Researcher: How does a nanobody cover exposed aromatic rings while accommodating the charged side chains around them? That is the problem at this largely helical site on a DUF1330 domain-containing protein from Pseudovibrio.

The target sequence is MPKAYWVARVNIKDPDIYRFYMEAAPSVLRKHTGRILARGDKAEQLEGQEYHRHVIVEFDSMEDALNCYHSPEYQTAREFRNGIADVETVIVEGVD

The starting nanobody is EVQLVESGGGQVETGGSLRLSCQASGSLFSLKEVAWFRQRPGKEREFVATIEIADDRLTYGSSVKGRFTISRDNAKSTVYLQMNSLKPEDTAVYYCYAERGEDVSWGQGTQVTVSS

Structure prediction before any mutation:
């Protein structure tokens, strides 16, 4: 069964508010089999629009990743970041 | 299970003031934080203000900072949102939010309408 990868790119407009999201989200990810593989601001921008924070999360399956995103717990955490961060998130199926 | 009941919504003219109340079913001291969110017409629900109960740390959204004030009355188990200098863009349903440990509760919302 292929893994799935949640890839997010973030520019934070208001760090004081964004911290509420950062405090809530990790436990929700773990409850849905999420494992953080990469996270933070140390990145090298090579092409395209610049984002200052990047996150890669591995899930056991596409279903687990989608269930996490649509869960009430994740959607509640997500509401803290609405309008105070530019976020691009994609879930992509792994090759194996 | 924390129950939250909002009140104090209504219609007010631009420049006016309203105070919203959020009454919790138990002691505020059992809560980690209480917050106000709002959902403007056609928009996603967004953060307005929060009070962290242990240390009274206040956080405000940039569009309301300086105009809105969050406060609490522990004896009444109530959190307030004082809204001053109201603008038409403040028109929204305002929701109370509370976190206790890992549990999250939302109120049913109270409508605020600011006329021009």
């Amino acid at each position: 069964m292929p893994k799935a990868y949640w890839v997010a790119r973030v520019n934070i407009k208001d760090p004081d508010i964004y911290r509420f999201y950062m405090e809530a989200a990790p436990s929700v990810l773990r409850k849905h089999t999420g494992r953080i593989l990469a996270r933070g601001d140390k990145a090298e921008q090579l092409e395209g629009q610049e984002y200052h924070r990047h996150v890669i999360v591995e899930f056991d399956s596409m279903e687990d990743a989608l269930n996490c995103y649509h869960s009430p717990e994740y959607q509640t955490a997500r509401e803290f970041r609405n309008g105070i961060a530019d976020v691009e998130t994609v879930i992509v199926e792994g090759v194996d | 299970e924390v129950q939250l009941v909002e009140s104090g919504g209504g219609q007010v003219e631009t420049g006016g003031s309203l105070r919203l109340s959020c009454q919790a079913s138990g002691s505020l001291f059992s809560l980690k934080e209480v917050a106000w969110f709002r959902q403007r017409p056609g928009k996603e629900r967004e953060f307005v203000a929060t009070i962290e109960i242990a240390d009274d740390r206040l956080t405000y959204g940039s569009s309301v900072k300086g105009r809105f004030t969050i406060s609490r009355d522990n004896a009444k188990s109530t959190v307030y949102l004082q809204m001053n200098s109201l603008k038409p863009e403040d028109t929204a349903v305002y929701y109370c939010y509370a976190e206790r440990g890992e549990d999250v509760s939302w109120g049913q919302g109270t409508q605020v309408t600011v006329s021009s």

Modeller: All structures and outcomes here are predictions, not measurements. The binder uses both framework and CDR loops to cover target F20 and F80, with salt bridges to target R19, K31, R78 and E79. Numbering is sequential along each chain, not by an antibody scheme.

Researcher: The first design combines K32G, E33D, E52Y and Y97F. Binder K32 grazes target E23, E33 and E52 lie against target F20, E52 pairs with target R19, and Y97 meets target T76 and F80. Is this a stronger or weaker binder than the start?

Modeller: Far weaker, by prediction, so the start remains the running best. No reliable pose emerges. Losing the salt bridge may contribute, but the four mutations cannot be separated.

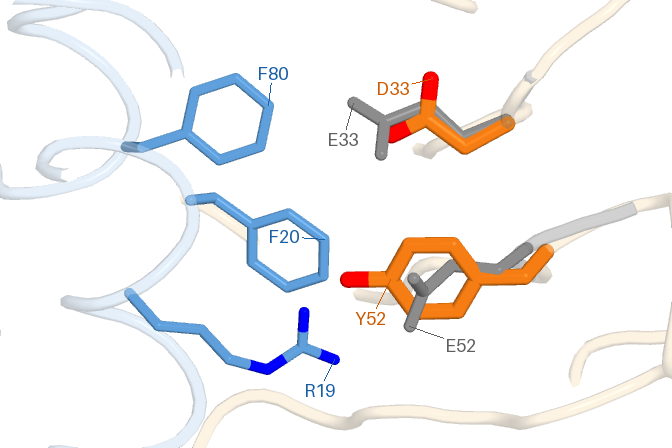
E52Y and E33D are overlaid on the starting pose near target R19, F20 and F80, with old side chains gray, new ones orange and target residues blue. Each close-up shows one of several predicted models, with close polar atoms joined by dashes; only those that persist from model to model count as bonds in the text.

Researcher: Binder E99, in CDR3, has no steady contact. How does E99R look for binding?

Modeller: Promising: predicted binding improves, and this becomes the running best. R99 forms a salt bridge with target E23, while binder E102 gains target S27 and R30, and W106 hydrogen-bonds to target T76. Reversing a negative charge near an acidic target residue probably helps.

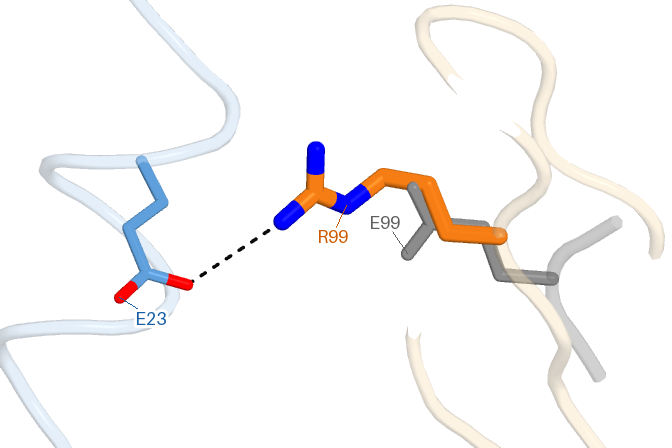
E99R is shown with target E23.

Researcher: Binder E52 touches target R19 and F20, Y97 target T76 and F80, R99 target E23, and E102 target S27 and R30. Does combining E52V, Y97N, R99K and E102Y reduce binding?

Modeller: Yes, predicted binding falls sharply, leaving no trustworthy pose. Removing two salt-bridging carboxylates and an aromatic contact together may be too much.

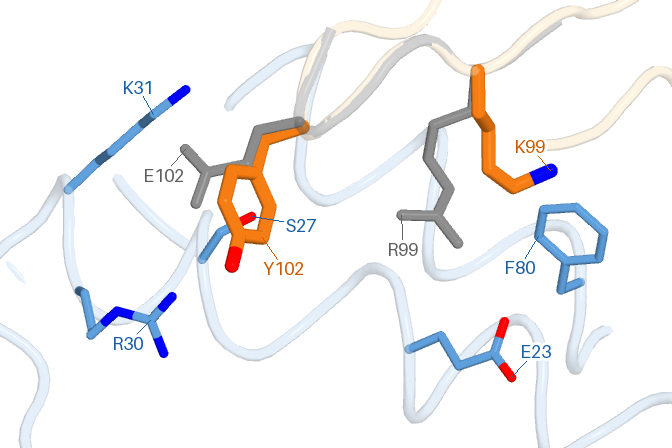
E102Y and R99K are overlaid on the earlier pose beside target E23, S27, R30 and K31.

Researcher: In CDR2, binder T50 rests against target F20. Is the T50V variant stronger or weaker than the running best?

Modeller: Stronger in the prediction, and it is carried forward. Valine keeps that contact while swapping a hydroxyl for a methyl, which likely suits the nonpolar ring. The gain comes even though binder R99 loses its bridge to target E23 and R57 its packing against target R19.

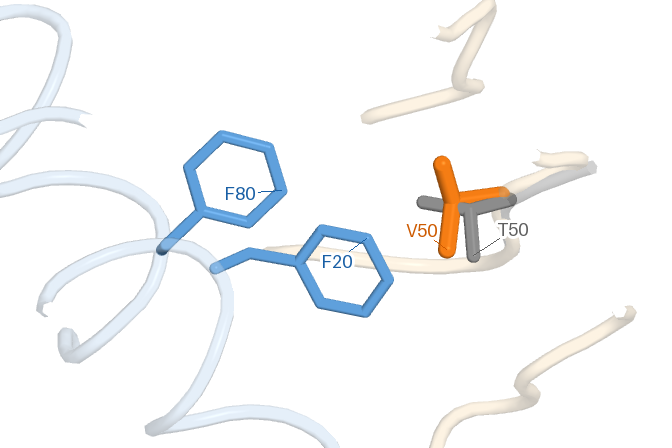
T50V is shown with target F20 and F80.

Researcher: Binder Y97 covers target T76 and F80, and R99 now leans on target A24. How do Y97F and R99L look together?

Modeller: Poor; computed binding deteriorates greatly. F97 keeps both partners, but L99 finds none, and binder K32 loses a salt bridge to target E23. That suggests arginine's removal matters, although the missing tyrosine hydroxyl could too.

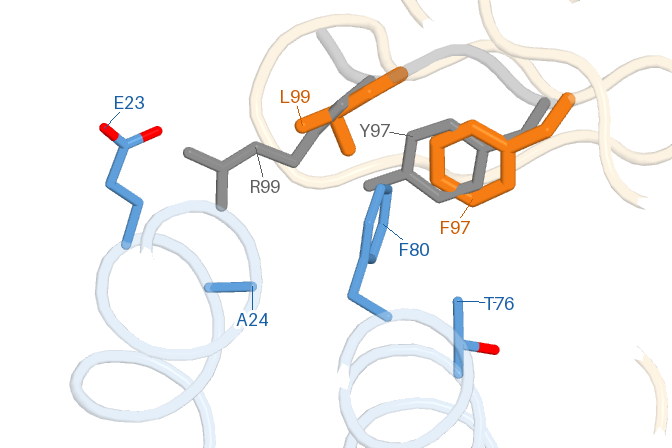
Y97F and R99L appear with target E23, A24, T76 and F80.

Researcher: Binder S30 has no steady partner, R57 sits near target R19, R99 touches target A24, and E102 meets target S27, R30 and K31. Do S30D, R57K, R99Q and E102D reduce binding?

Modeller: Yes, they reduce predicted binding. K57 still faces a like charge, and D30, Q99 and D102 hold no lasting contacts. The lost CDR3 contacts, including two salt bridges, are a plausible cause.

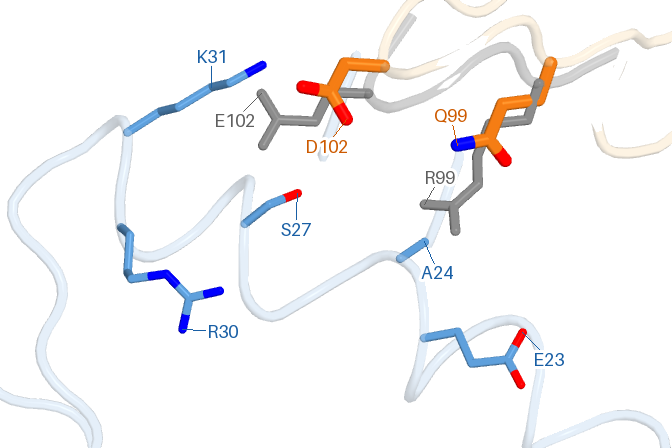
E102D and R99Q appear with target E23, A24, S27, R30 and K31.

Researcher: Binder V50 and T59 both touch target F20, and T59 also touches target D16. Is the design with V50F and T59Y stronger or weaker?

Modeller: It is expected to be much weaker, and cannot be placed with confidence. Two added rings may overcrowd the space around target F20.

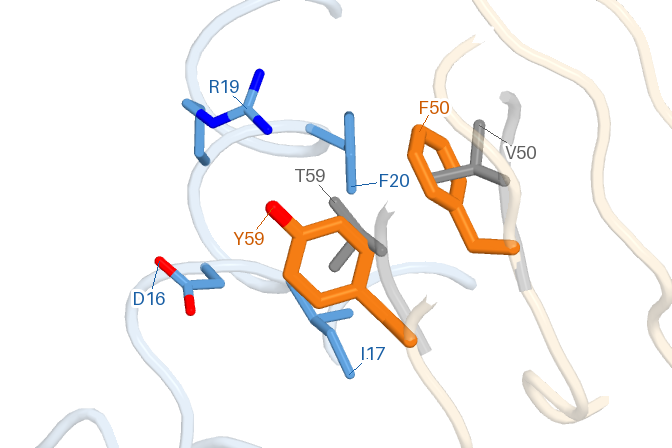
T59Y and V50F appear with target D16, I17, R19 and F20.

Researcher: How do R57T, Y97A, E102Q and V104D look? Binder R57 neighbours target R19, Y97 covers target T76 and F80, E102 engages target S27, R30 and K31, and V104 touches target T76.

Modeller: Poor; modelled binding drops steeply and the pose shifts. T57 and A97 lack steady contacts, Q102 only brushes target E73, and D104 stays on target T76. Lost packing and charge pairing probably outweigh any relief from repulsion.

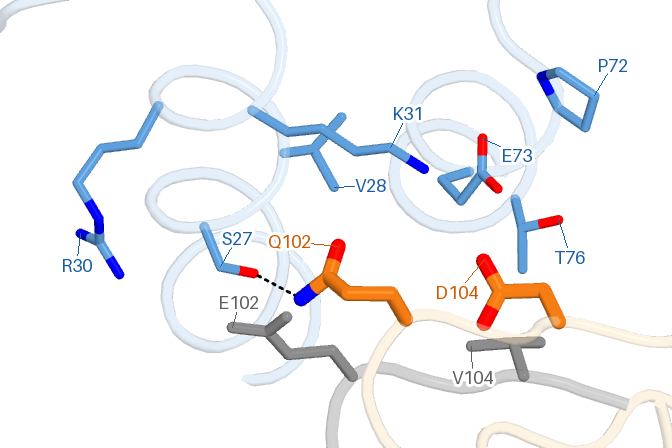
E102Q and V104D appear with target S27, R30, K31, E73 and T76.

Researcher: Binder R57, in CDR2, lies close to the similarly charged target R19. Does R57W alone reduce binding?

Modeller: Yes, severely in the prediction, with no dependable pose. Removing the like charge is not enough to help. The rigid indole may fit badly, but there are no contacts to confirm that.

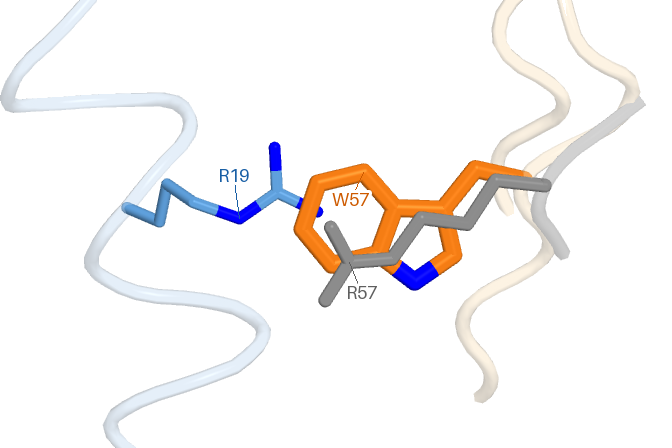
R57W is overlaid on the earlier pose beside target R19.

Researcher: Consider L31I, E33L, I53W and Y97L. Binder L31 and I53 lack steady contacts, E33 touches target F20 near target E23, and Y97 covers target T76 and F80. Stronger or weaker?

Modeller: Stronger, as computed, and all four join the running best. Both new leucines keep their predecessors' packing partners, I31 and W53 make no steady contact, and binder A35 gains target F80. L33 plausibly helps by covering a ring without bringing a carboxylate near target E23, though no mutation is isolated.

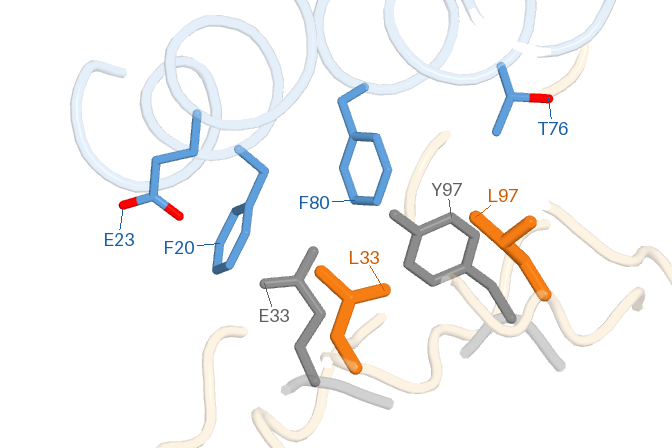
E33L and Y97L appear with target F20, E23, T76 and F80.

Researcher: Binder L97 now sits against target T76 and F80. How does L97S look?

Modeller: Poor; predicted binding declines, so leucine stays. Serine only skims target T76 and loses target F80. This position appears to need enough nonpolar bulk to reach both.

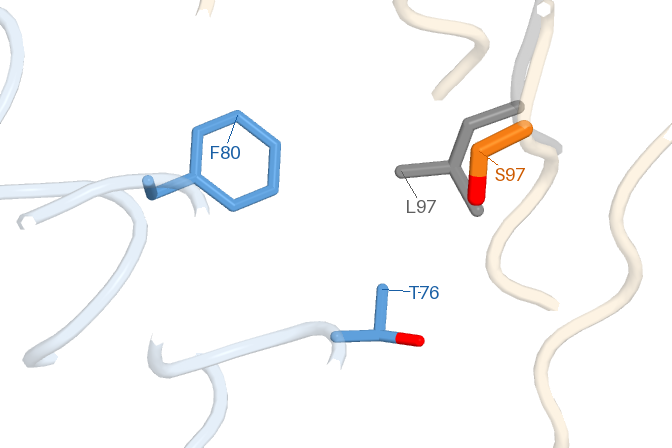
L97S is shown with target T76 and F80.

Researcher: Binder L28, in CDR1, has no stable contact, while V104, in CDR3, touches target T76. Do L28I and V104N reduce binding?

Modeller: No, they increase predicted binding, and both are kept. I28 has no steady partner, N104 still touches target T76, and binder R99 trades target A24 for a hydrogen bond to the target F20 backbone. That bond may help, but neither mutation's own contacts explain the gain.

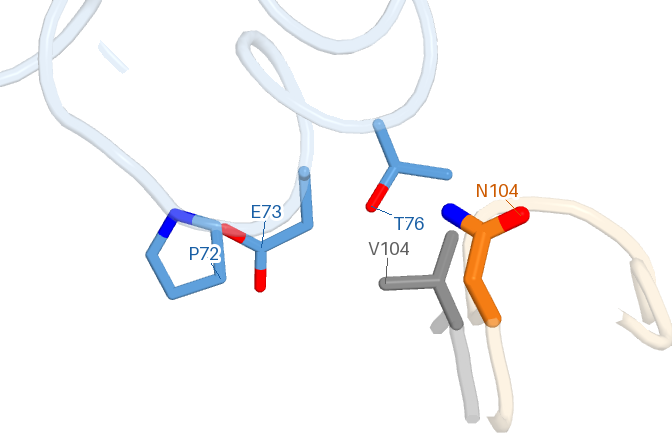
V104N is shown with target P72, E73 and T76.

Researcher: Binder E102 lies against target S27 and forms a salt bridge with target K31. Is E102D alone stronger or weaker than the running best?

Modeller: Neither, it is predicted to be about on par, and E102 stays. Aspartate keeps the bridge and hydrogen-bonds to target S27. Either acid seems to serve here, although aspartate has no steady contact in the earlier combination containing R99Q.

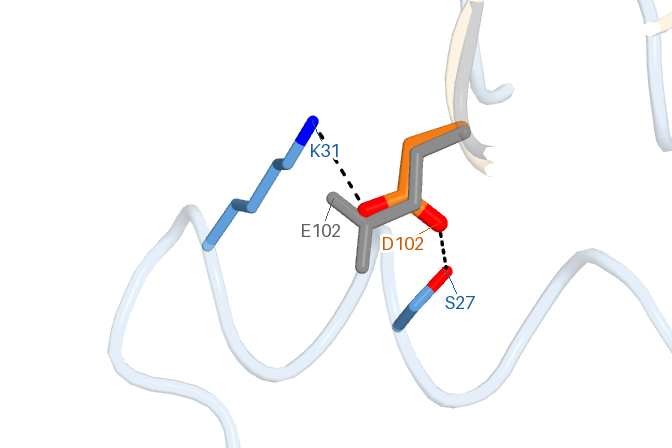
E102D is shown with target S27 and K31.

Researcher: Next door, binder D103 makes no consistent contact. How does D103W look?

Modeller: Unremarkable, with computed binding essentially unchanged, so D103 stays. Tryptophan finds no partner either, which probably explains why such a different side chain is tolerated.

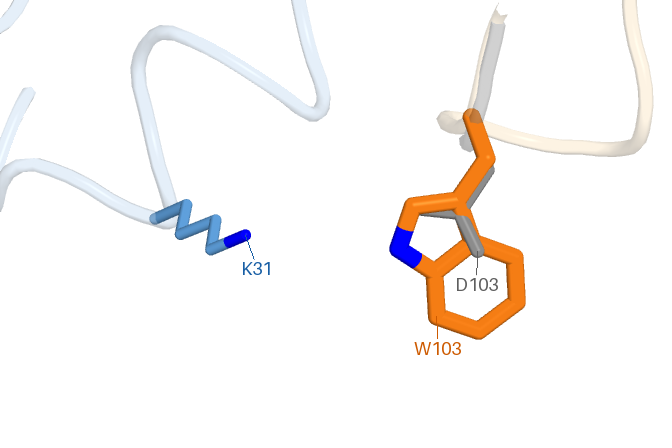
D103W is shown with target K31.

Researcher: Binder L33 and V50 touch target F20, R99 bonds to its backbone, and N104 meets target T76. Do L33A, V50A, R99A and N104I reduce binding?

Modeller: Yes, the predicted loss is large. A50 and I104 keep their partners, but A33 and A99 lose theirs, and binder A35 leaves target F80. Trimming three side chains around target F20 likely leaves it poorly held.

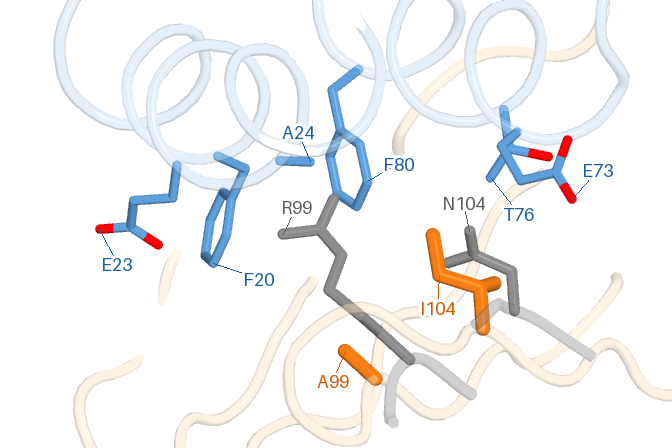
N104I and R99A appear with target F20, E23, A24, E73, T76 and F80.

Researcher: Take L33W, L97N, R99L and D103I. Binder L33 and R99 contact target F20, L97 spans target T76 and F80, and D103 is unengaged. Stronger or weaker?

Modeller: Far weaker, as modelled. W33 reaches both target F20 and F80, but N97 merely grazes target T76, and L99 and I103 have no steady contacts. The losses at 97 and 99 may outweigh anything the larger ring adds.

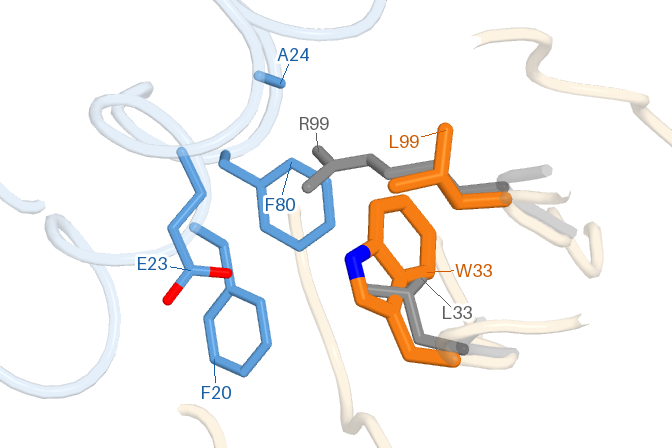
L33W and R99L appear with target F20, E23, A24 and F80.

Researcher: Which design is best overall?

Modeller: The one carrying L28I, L31I, E33L, T50V, I53W, Y97L, E99R and V104N. It is predicted to bind far better than the start, with a confidently modelled interface.

Its sequence is EVQLVESGGGQVETGGSLRLSCQASGSIFSIKLVAWFRQRPGKEREFVAVIEWADDRLTYGSSVKGRFTISRDNAKSTVYLQMNSLKPEDTAVYYCLARRGEDNSWGQGTQVTVSS

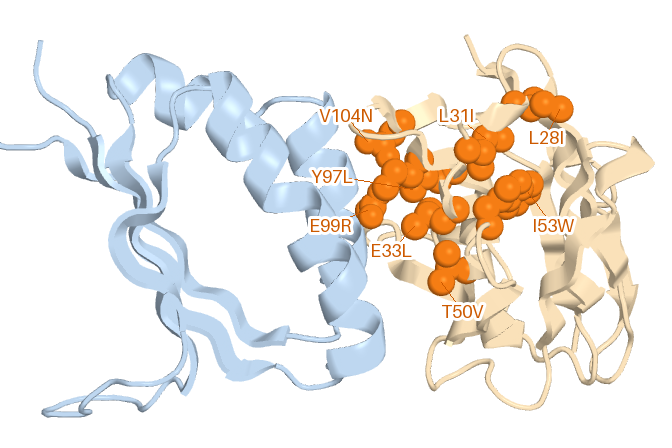
The final complex shows the target in pale blue and the binder in pale orange, with side chains that differ from the start as orange spheres.

Researcher: What does this target want from a binder?

Modeller: The predictions favor medium-sized nonpolar side chains on its rings: binder L33 and V50 on target F20, and L97 on target T76 and F80. Around them, they favor arginine at binder 99 and accept either acid at 102 facing target K31. Binder E52 pairs with target R19, and framework F37, E44, R45, F47 and W106 hold the target stretch from T76 to N82, though none of these is tested alone.

They argue against a small polar residue at binder 97 and tryptophan at 57. Less certainly, because those mutations come in groups, they disfavor replacing R99, crowding target F20 with new rings, or trimming its partners to alanine.